# Side-chain replacements in a nanobody against a Thermoproteaceae thioesterase

The target was a thioesterase from Thermoproteaceae.

Target sequence: MPFEIKFHIYWSQTDAAGIVHFSEFFSIVEHAEEELYRAKGVLEVHGRMPRVEAYAVFKSPLRRGDVARVVLRPLELREKAVKYGFEIYNETTGLLSATGHIVAVCVENEGGRLKSTKCPSELIEAWRSVE

Starting nanobody, numbered sequentially rather than by an antibody convention: QVQLVESGGALVQPGGSLRLSCAASGRTIRDYSMRWYRQAPGKEREWVAYIESYSDNTLYEDSVKGRFTISRDDARNTVYLQMNSLKPEDTAVYYCAASNFKSWRWRTYWGQGTQVTVSS

This is the structural model for those sequences.
Amino acid sequence: MPFEIKFHIYWSQTDAAGIVHFSEFFSIVEHAEEELYRAKGVLEVHGRMPRVEAYAVFKSPLRRGDVARVVLRPLELREKAVKYGFEIYNETTGLLSATGHIVAVCVENEGGRLKSTKCPSELIEAWRSVE
Amino acid sequence: QVQLVESGGALVQPGGSLRLSCAASGRTIRDYSMRWYRQAPGKEREWVAYIESYSDNTLYEDSVKGRFTISRDDARNTVYLQMNSLKPEDTAVYYCAASNFKSWRWRTYWGQGTQVTVSS
């Protein structure tokens, strides 16, 4: 049961043609990830998990005023990292807009340097709940 | 640093009510996100309820929504789980857990558990 969230595309997310720039798709994914963490009581990890891989395939545009539906699911839950997939549907047009994945690493501060560490059990449980 | 002690587990009839307590010492619970978990025999531990640190924002597992209520009493440094309309499938050991993210480290502290049995 994957995690899903919908939102409107704001003016500030679009270019002069009224289309979401490709780099904004990762911000849209990150917003959905934040809402997953809020819904699962692990919001405190957001902004504290470096991304080591981001991949996307763009299929159709998102335009200003469209409704985007973002679907998140775990692809691989590693000891020190989470790989998750995303799908972004344009609910206004009915088309798939983008697919891809993110790999995020769990870290701790050790002597002023961030070092990979075991992911909190609560974070792993959150991702398993949306398998 | 924080130490948690659950109490209030009992044998109860189906349809009954029970209130669990999780008394904390060593640290104030305001600084922690607090959770209840349960583990039935032969099953994996499952999350039941959550209350956010500093706020009263709460979340519930779907099977307990509308029946269970988590709450926090900062003056008593205690978290409660009010369980209403109890069912045999609610039979489990219930655990209290406290978590925070401090100095770039997530930490979780556990109580010892309290047994709830729902049976005729």

All structures and binding outcomes described here were computed, and none came from an experiment.

## S33A

The S33A variant was predicted to bind worse than the starting nanobody, which remained the reference. Ser33, in CDR1, had only grazed target Glu44, yet with alanine the binder could not be placed reliably. The hydroxyl may have mattered, but so slight a contact did not explain the result.

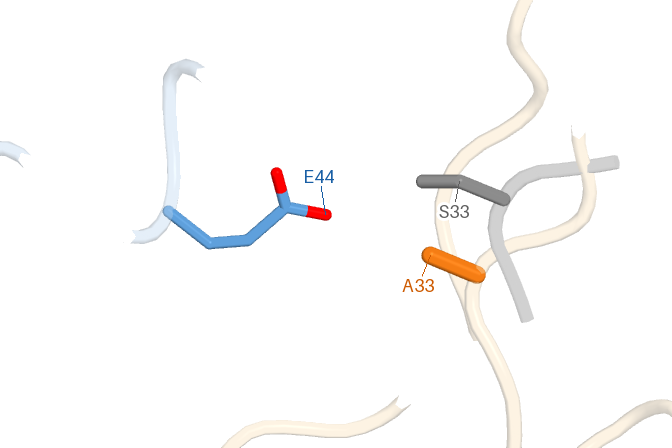
S33A beside target Glu44, with the old side chain in gray, the new one in orange and the target in blue. Here and below, any dashes link polar atoms that lie close in one sampled model; the text follows the consensus of the predictions, so the two can differ.

## R35H+W104I

The R35H+W104I design engaged the target less strongly than the reference in the prediction and was dropped. Arg35 in CDR1 had hydrogen-bonded to the backbone of target Gly41, while Trp104 in CDR3 had lain against target Arg48, Val107, Glu108, Asn109 and Leu114. No dependable complex emerged. Histidine lacks arginine's reach and isoleucine lacks tryptophan's broad face, so either replacement could have been responsible.

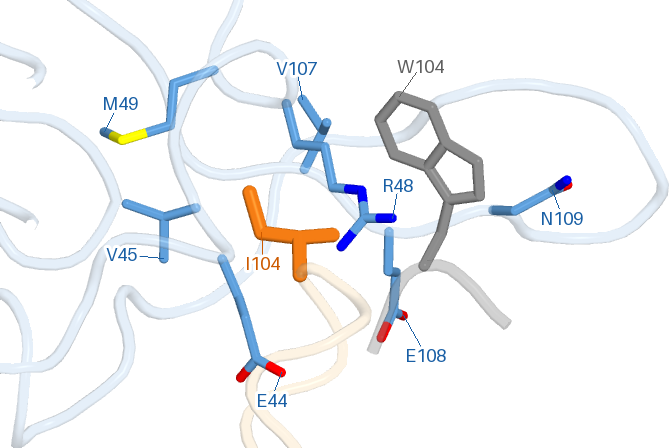
W104I, overlaid on the earlier pose, near target Arg48, Val107, Glu108 and Asn109.

## F101M+S103K

F101M+S103K, both in CDR3, gave a better predicted binder and became the reference. Met101 met the same target residues as phenylalanine had, Glu44, Val45 and Arg48, where its flexible chain may have fitted more comfortably than a rigid ring. Ser103 had only brushed target Asn109, whereas Lys103 formed a hydrogen bond with it. That bond joined the two backbones, so it did not demonstrate a need for lysine's charge.

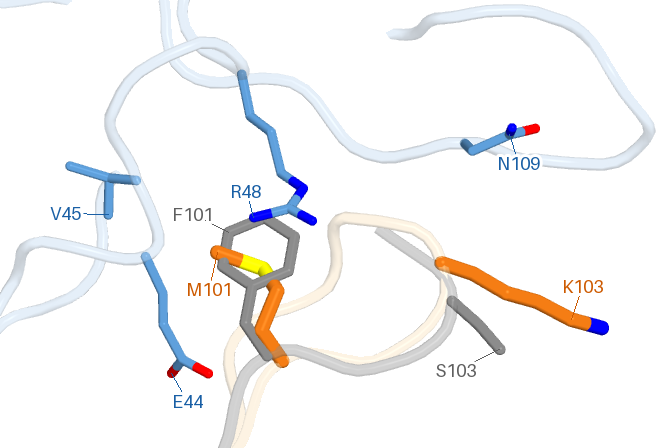
F101M and S103K with target Glu44, Val45, Arg48 and Asn109.

## K103S+W106F

When K103S+W106F was evaluated, its computed binding was far weaker than that of the reference, and its placement was uncertain. Lys103 had made the backbone bond to target Asn109. Trp106, also in CDR3, had rested on target Val42, Val45, Pro120 and Glu122 and hydrogen-bonded to the last. Phenylalanine is smaller and has no ring NH to donate, a plausible cost, although this design could not separate it from the reversion at 103.

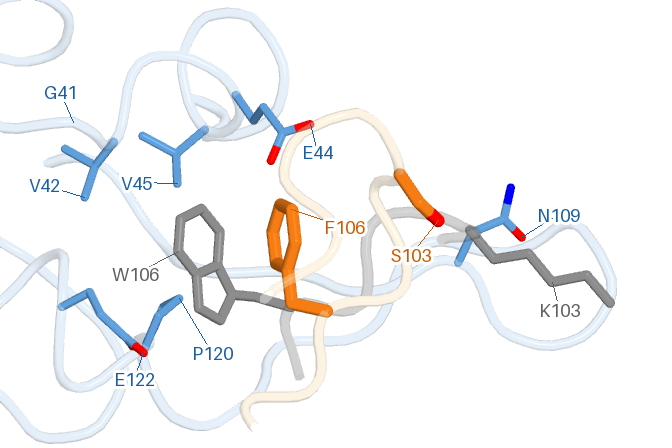
W106F and K103S, overlaid on the earlier pose, with target Val42, Val45, Asn109, Pro120 and Glu122.

## M101N

Once M101N was made, the binder was expected to grip more loosely than the reference. Asn101 touched target Glu44 and hydrogen-bonded to its backbone, but gave up methionine's contacts with Val45 and Arg48. Elsewhere, binder Ser33 gained a hydrogen bond to target Glu44, and Lys103 lost its bond to target Asn109. The new polar contacts apparently did not repay the loss of nonpolar packing.

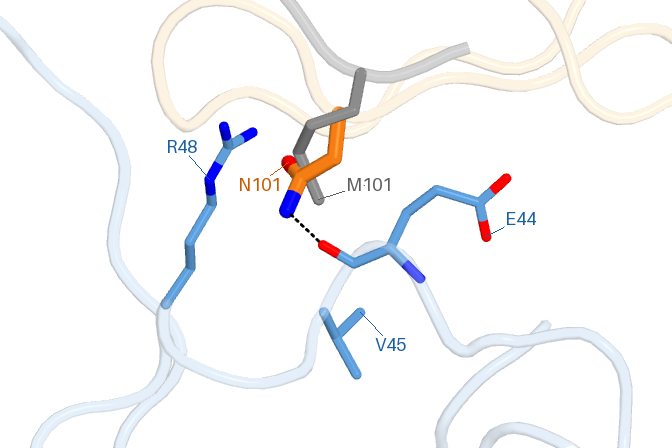
M101N beside target Glu44, Val45 and Arg48.

## M101W+T108S

The M101W+T108S design was modelled as associating less readily than the reference. Trp101 retained only target Arg48 among methionine's partners, while Ser108, in CDR3, kept threonine's hydrogen bond to target Glu122 without its packing.

The surrounding interface also shifted. Binder Ser33 and Arg35 gained polar contacts with target Glu44, and Trp47 replaced Leu59 against target Lys40, but Ser99 lost its bond to target Glu122 and Trp106 left target Val42. The bulky indole may have displaced the loop, though neither replacement was isolated here.

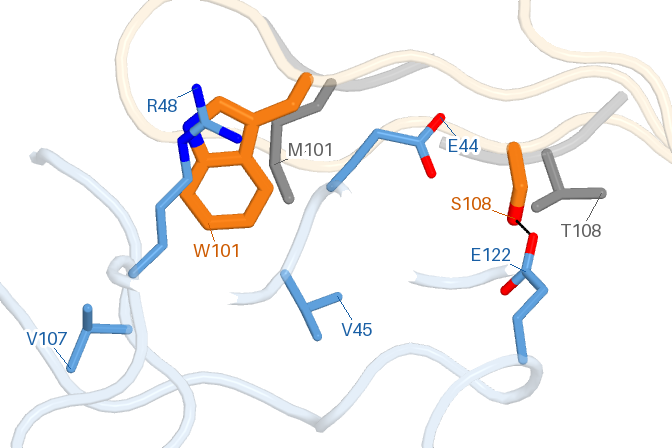
M101W and T108S with target Glu44, Val45, Arg48, Val107 and Glu122.

## M101F

The M101F variant was predicted to bind far worse than the reference. Restoring phenylalanine while keeping Lys103 left no trustworthy arrangement of the complex. Methionine therefore mattered in its own right in this background, perhaps because a pliable, nonpolar chain could follow the surface formed by target Glu44, Val45 and Arg48.

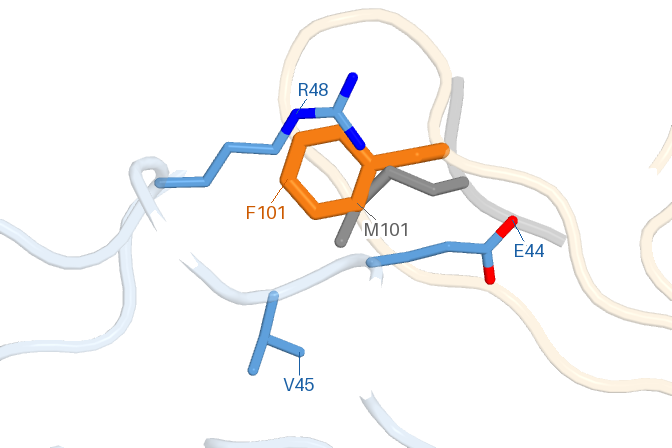
M101F beside target Glu44, Val45 and Arg48.

## R35F

In the model, the R35F design engaged the target far less strongly than the reference did. Arg35 had hydrogen-bonded to the backbone of target Gly41 and leaned on Glu122, whereas the variant found no convincing position. A phenyl ring can neither donate that bond nor complement an acidic neighbourhood, which probably contributed.

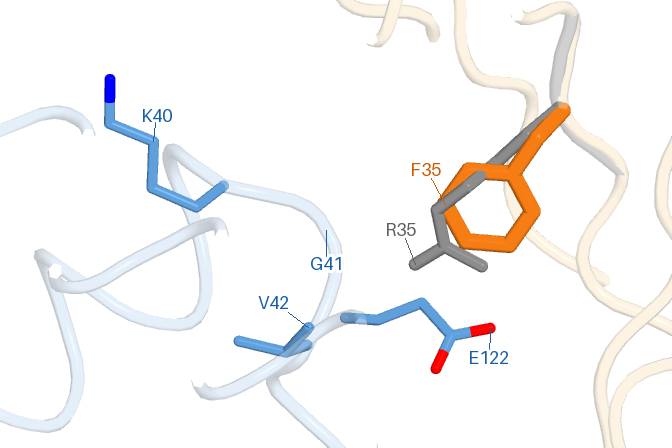
R35F, overlaid on the earlier pose, near target Lys40, Gly41, Val42 and Glu122.

## Y50F

Y50F yielded a better predicted binder and was carried forward as the reference. This CDR2 position lay against target Gly41 both before and after the replacement, so the contacts did not explain the gain. One possibility was that the tyrosine hydroxyl had been partly shielded from water without finding a partner on the target.

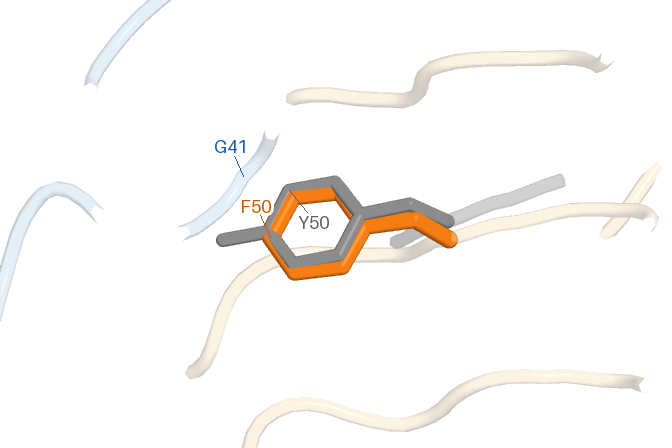
Y50F beside target Gly41.

## T108S

Evaluated alone, T108S was computed to bind more strongly than the reference and took its place. Serine preserved the hydrogen bond to target Glu122. Binder Ser33 gained a hydrogen bond and Arg35 a salt bridge to target Glu44, while framework Arg45 paired with target Glu125. Binder Phe50, Leu59 and Trp104 lost contact with target Gly41, Lys40 and Glu108, respectively. Removing a methyl group seemingly let the nanobody settle into better polar pairing.

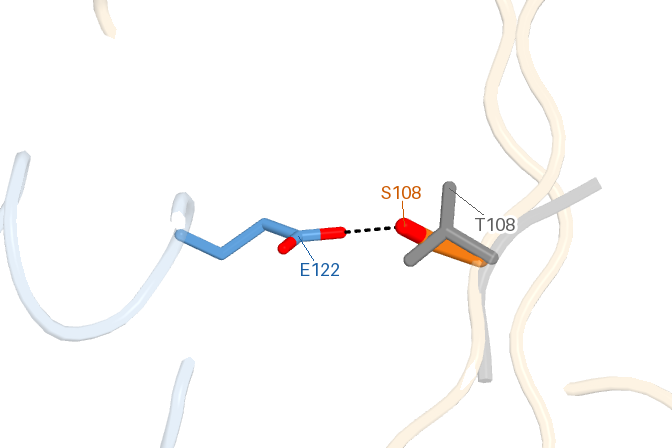
T108S beside target Glu122.

## S33H

With S33H in place, the binder was expected to hold the target more loosely than the reference. Serine's hydrogen bond to target Glu44 gave way to a glancing contact, and binder Phe50 and Leu59 parted from target Glu44 and Arg38, respectively. Histidine can donate a hydrogen bond, but its ring was probably too large to reproduce serine's geometry.

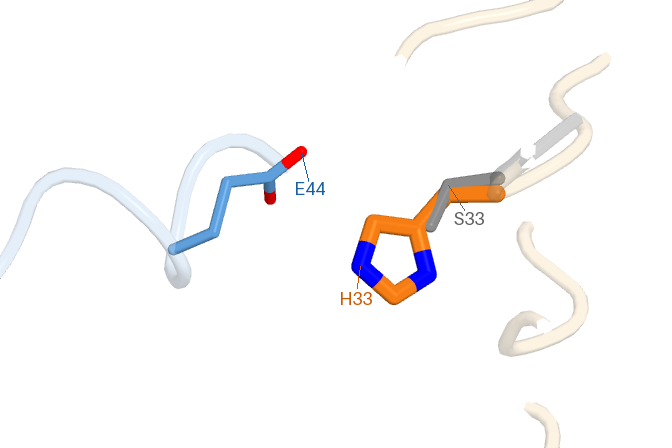
S33H beside target Glu44.

## L59Y+R105K

The L59Y+R105K design was predicted to associate far less readily than the reference. Tyr59 in CDR2 still lay against target Arg38, Lys105 in CDR3 kept both the packing and the salt bridge with target Glu108, and binder Phe50 regained target Gly41. These contacts did not account for so large a decline, which could not be assigned to either replacement.

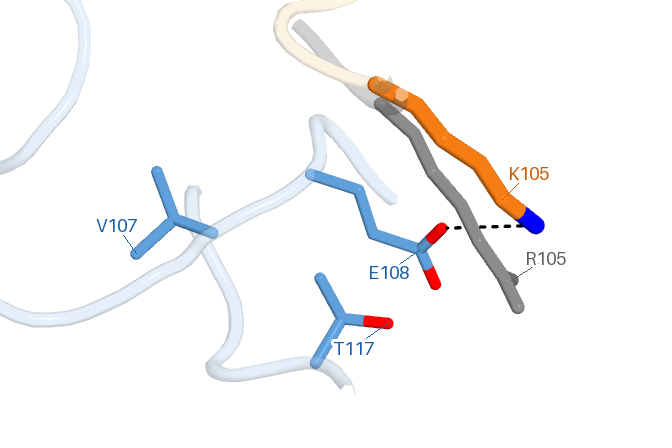
R105K with target Val107, Glu108 and Thr117.

## F50L+S108D

The F50L+S108D variant bound far worse than the reference in the prediction and had no well-defined orientation. Phe50 had rested against target Glu44, and Ser108 had hydrogen-bonded to target Glu122. Aspartate would bring a negative charge beside that glutamate, making repulsion a likely cause, although loss of the aromatic ring at 50 could also have contributed.

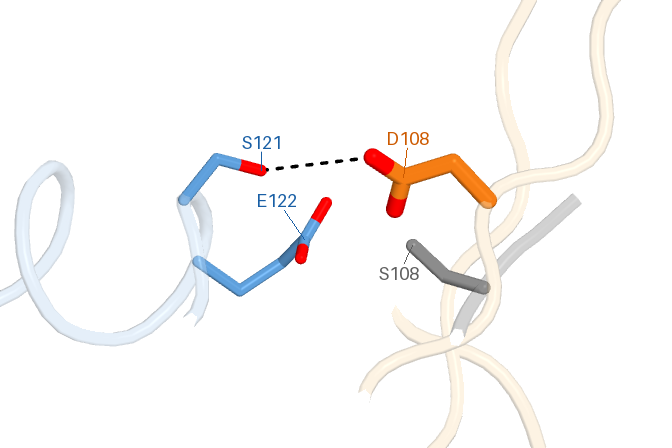
S108D with target Ser121 and Glu122.

## S33H+S108R

The S33H+S108R design was computed to engage the target far less strongly than the reference, and no reliable complex was obtained. It removed the serines that had bonded to target Glu44 and Glu122. Because S33H alone had cost less, arginine probably added to the damage, suggesting that a complementary charge at 108 could not make up for excess bulk.

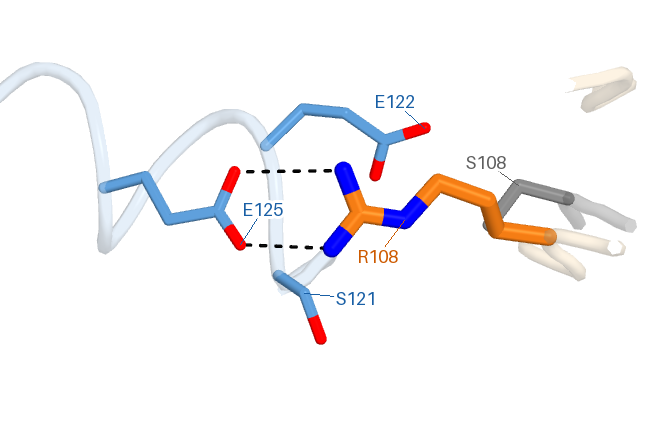
S108R with target Ser121, Glu122 and Glu125.

## R105T

R105T produced a far worse predicted binder than the reference. Thr105 still touched target Glu108 but could not form arginine's salt bridge. Binder Ser33 and Arg35 also lost their polar bonds to target Glu44, and Trp47 left target Ala39. New packing of binder Arg35, Tyr37 and Phe50 against target Glu122, Glu125 and Gly41, respectively, did not compensate. The salt bridge may thus have helped to orient the whole nanobody.

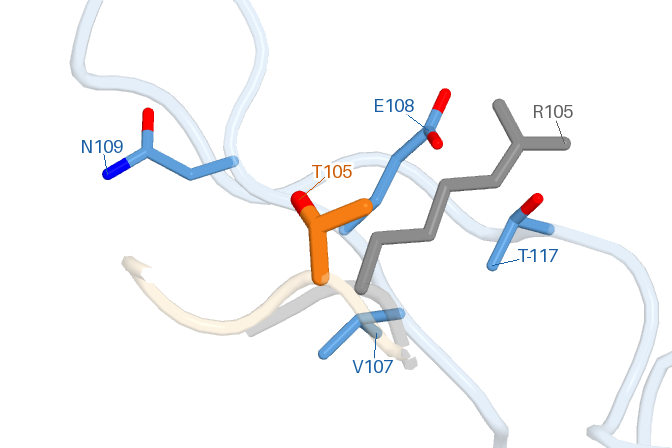
R105T with target Val107, Glu108, Asn109 and Thr117.

## W106H

On evaluation, W106H showed far weaker computed binding than the reference and could not be positioned with confidence. Tryptophan had covered target Val42, Val45 and Pro120 while contacting and hydrogen-bonding to Glu122. Histidine retains a ring NH, but its smaller, more polar ring presumably could not span the hydrophobic patch and reach the glutamate together.

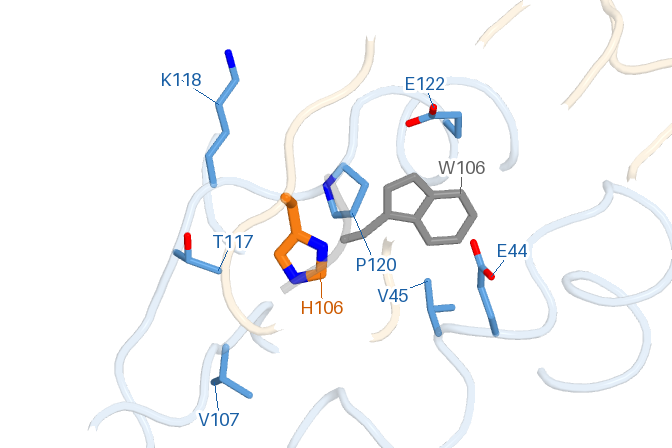
W106H, overlaid on the earlier pose, near target Val45, Pro120 and Glu122.

## W106F

Once W106F was introduced alone, the predicted grip was far looser than that of the reference, again without a credible binding mode. Phenylalanine offered a nonpolar ring for target Val42, Val45 and Pro120, but less surface and no donor for Glu122. Together with the histidine result, this suggested that the site favored both the size and the NH of the indole.

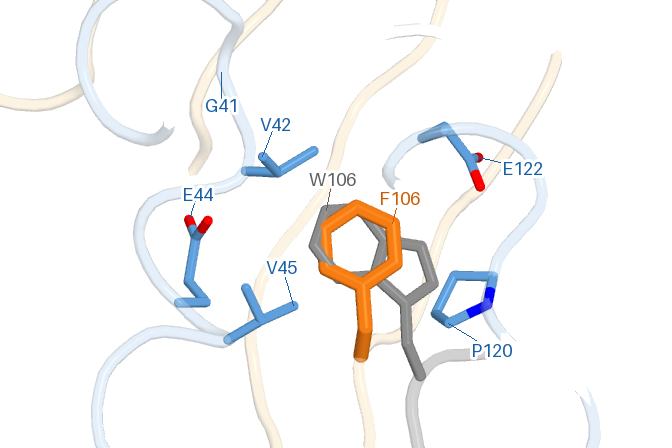
W106F, overlaid on the earlier pose, near target Val42, Val45, Pro120 and Glu122.

## S33K

The S33K variant was modelled as associating far less readily than the reference. Lys33 lay against target Glu44 without forming a salt bridge, and serine's hydrogen bond was lost. Binder Trp104 and Trp106 picked up target Glu108 and Glu44, respectively, while Phe50 and Leu59 lost target Glu44 and Arg38. Lysine was probably too long to direct its charge at so close a partner.

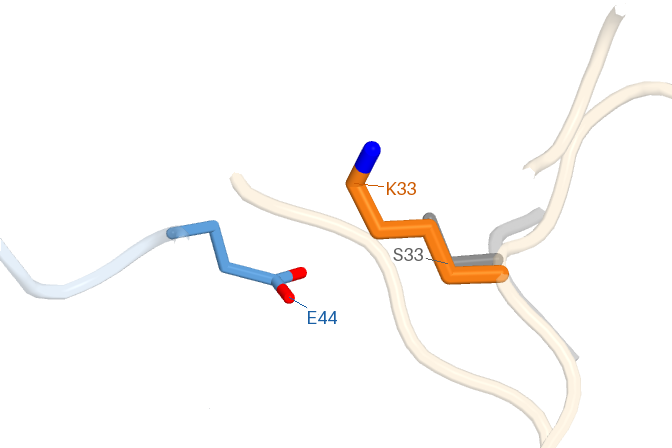
S33K beside target Glu44.

## The final design: Y50F+F101M+S103K+T108S

The best design overall carried Y50F+F101M+S103K+T108S. It was predicted to bind far better than the starting nanobody, although confidence in its modelled interface was only moderate.

Final sequence: QVQLVESGGALVQPGGSLRLSCAASGRTIRDYSMRWYRQAPGKEREWVAFIESYSDNTLYEDSVKGRFTISRDDARNTVYLQMNSLKPEDTAVYYCAASNMKKWRWRSYWGQGTQVTVSS

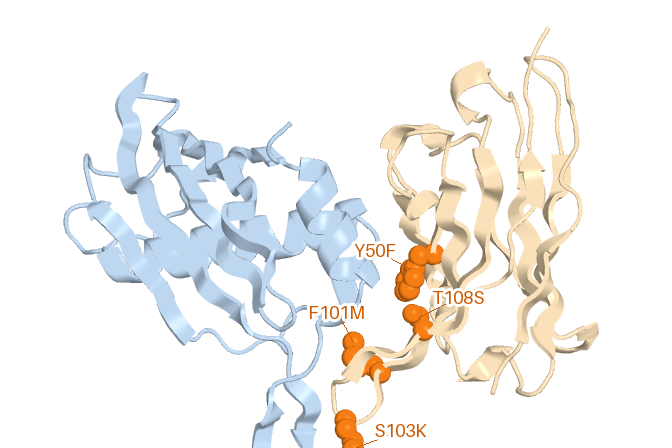
The final complex, with the target in pale blue, the binder in pale orange and the side chains that differ from the start as orange spheres.

## What the predictions favored

The predictions favored a binder whose CDR3 covered the target's nonpolar patches while pairing with the glutamates around them. Tryptophan was strongly preferred at 106, over target Val42, Val45 and Pro120 and bonded to Glu122. At 101, flexible methionine suited target Glu44, Val45 and Arg48 better than an aromatic ring or a short amide. Arginine was favored at 105, opposite target Glu108, and at 35, beside target Gly41 and Glu44. Binder Trp104 covered target Arg48, Val107, Asn109 and Leu114, and Lys103 made a backbone bond to target Asn109, but neither was replaced alone.

Serine was preferred at binder positions 33 and 108, where a small hydroxyl-bearing side chain could bond to target Glu44 and Glu122, and phenylalanine was preferred to tyrosine at 50. The predictions argued against shrinking Trp106, removing the charge of Arg35 or Arg105, or enlarging Ser33, even with a positive residue. Less directly, they also disfavored acidic or bulky side chains at 108.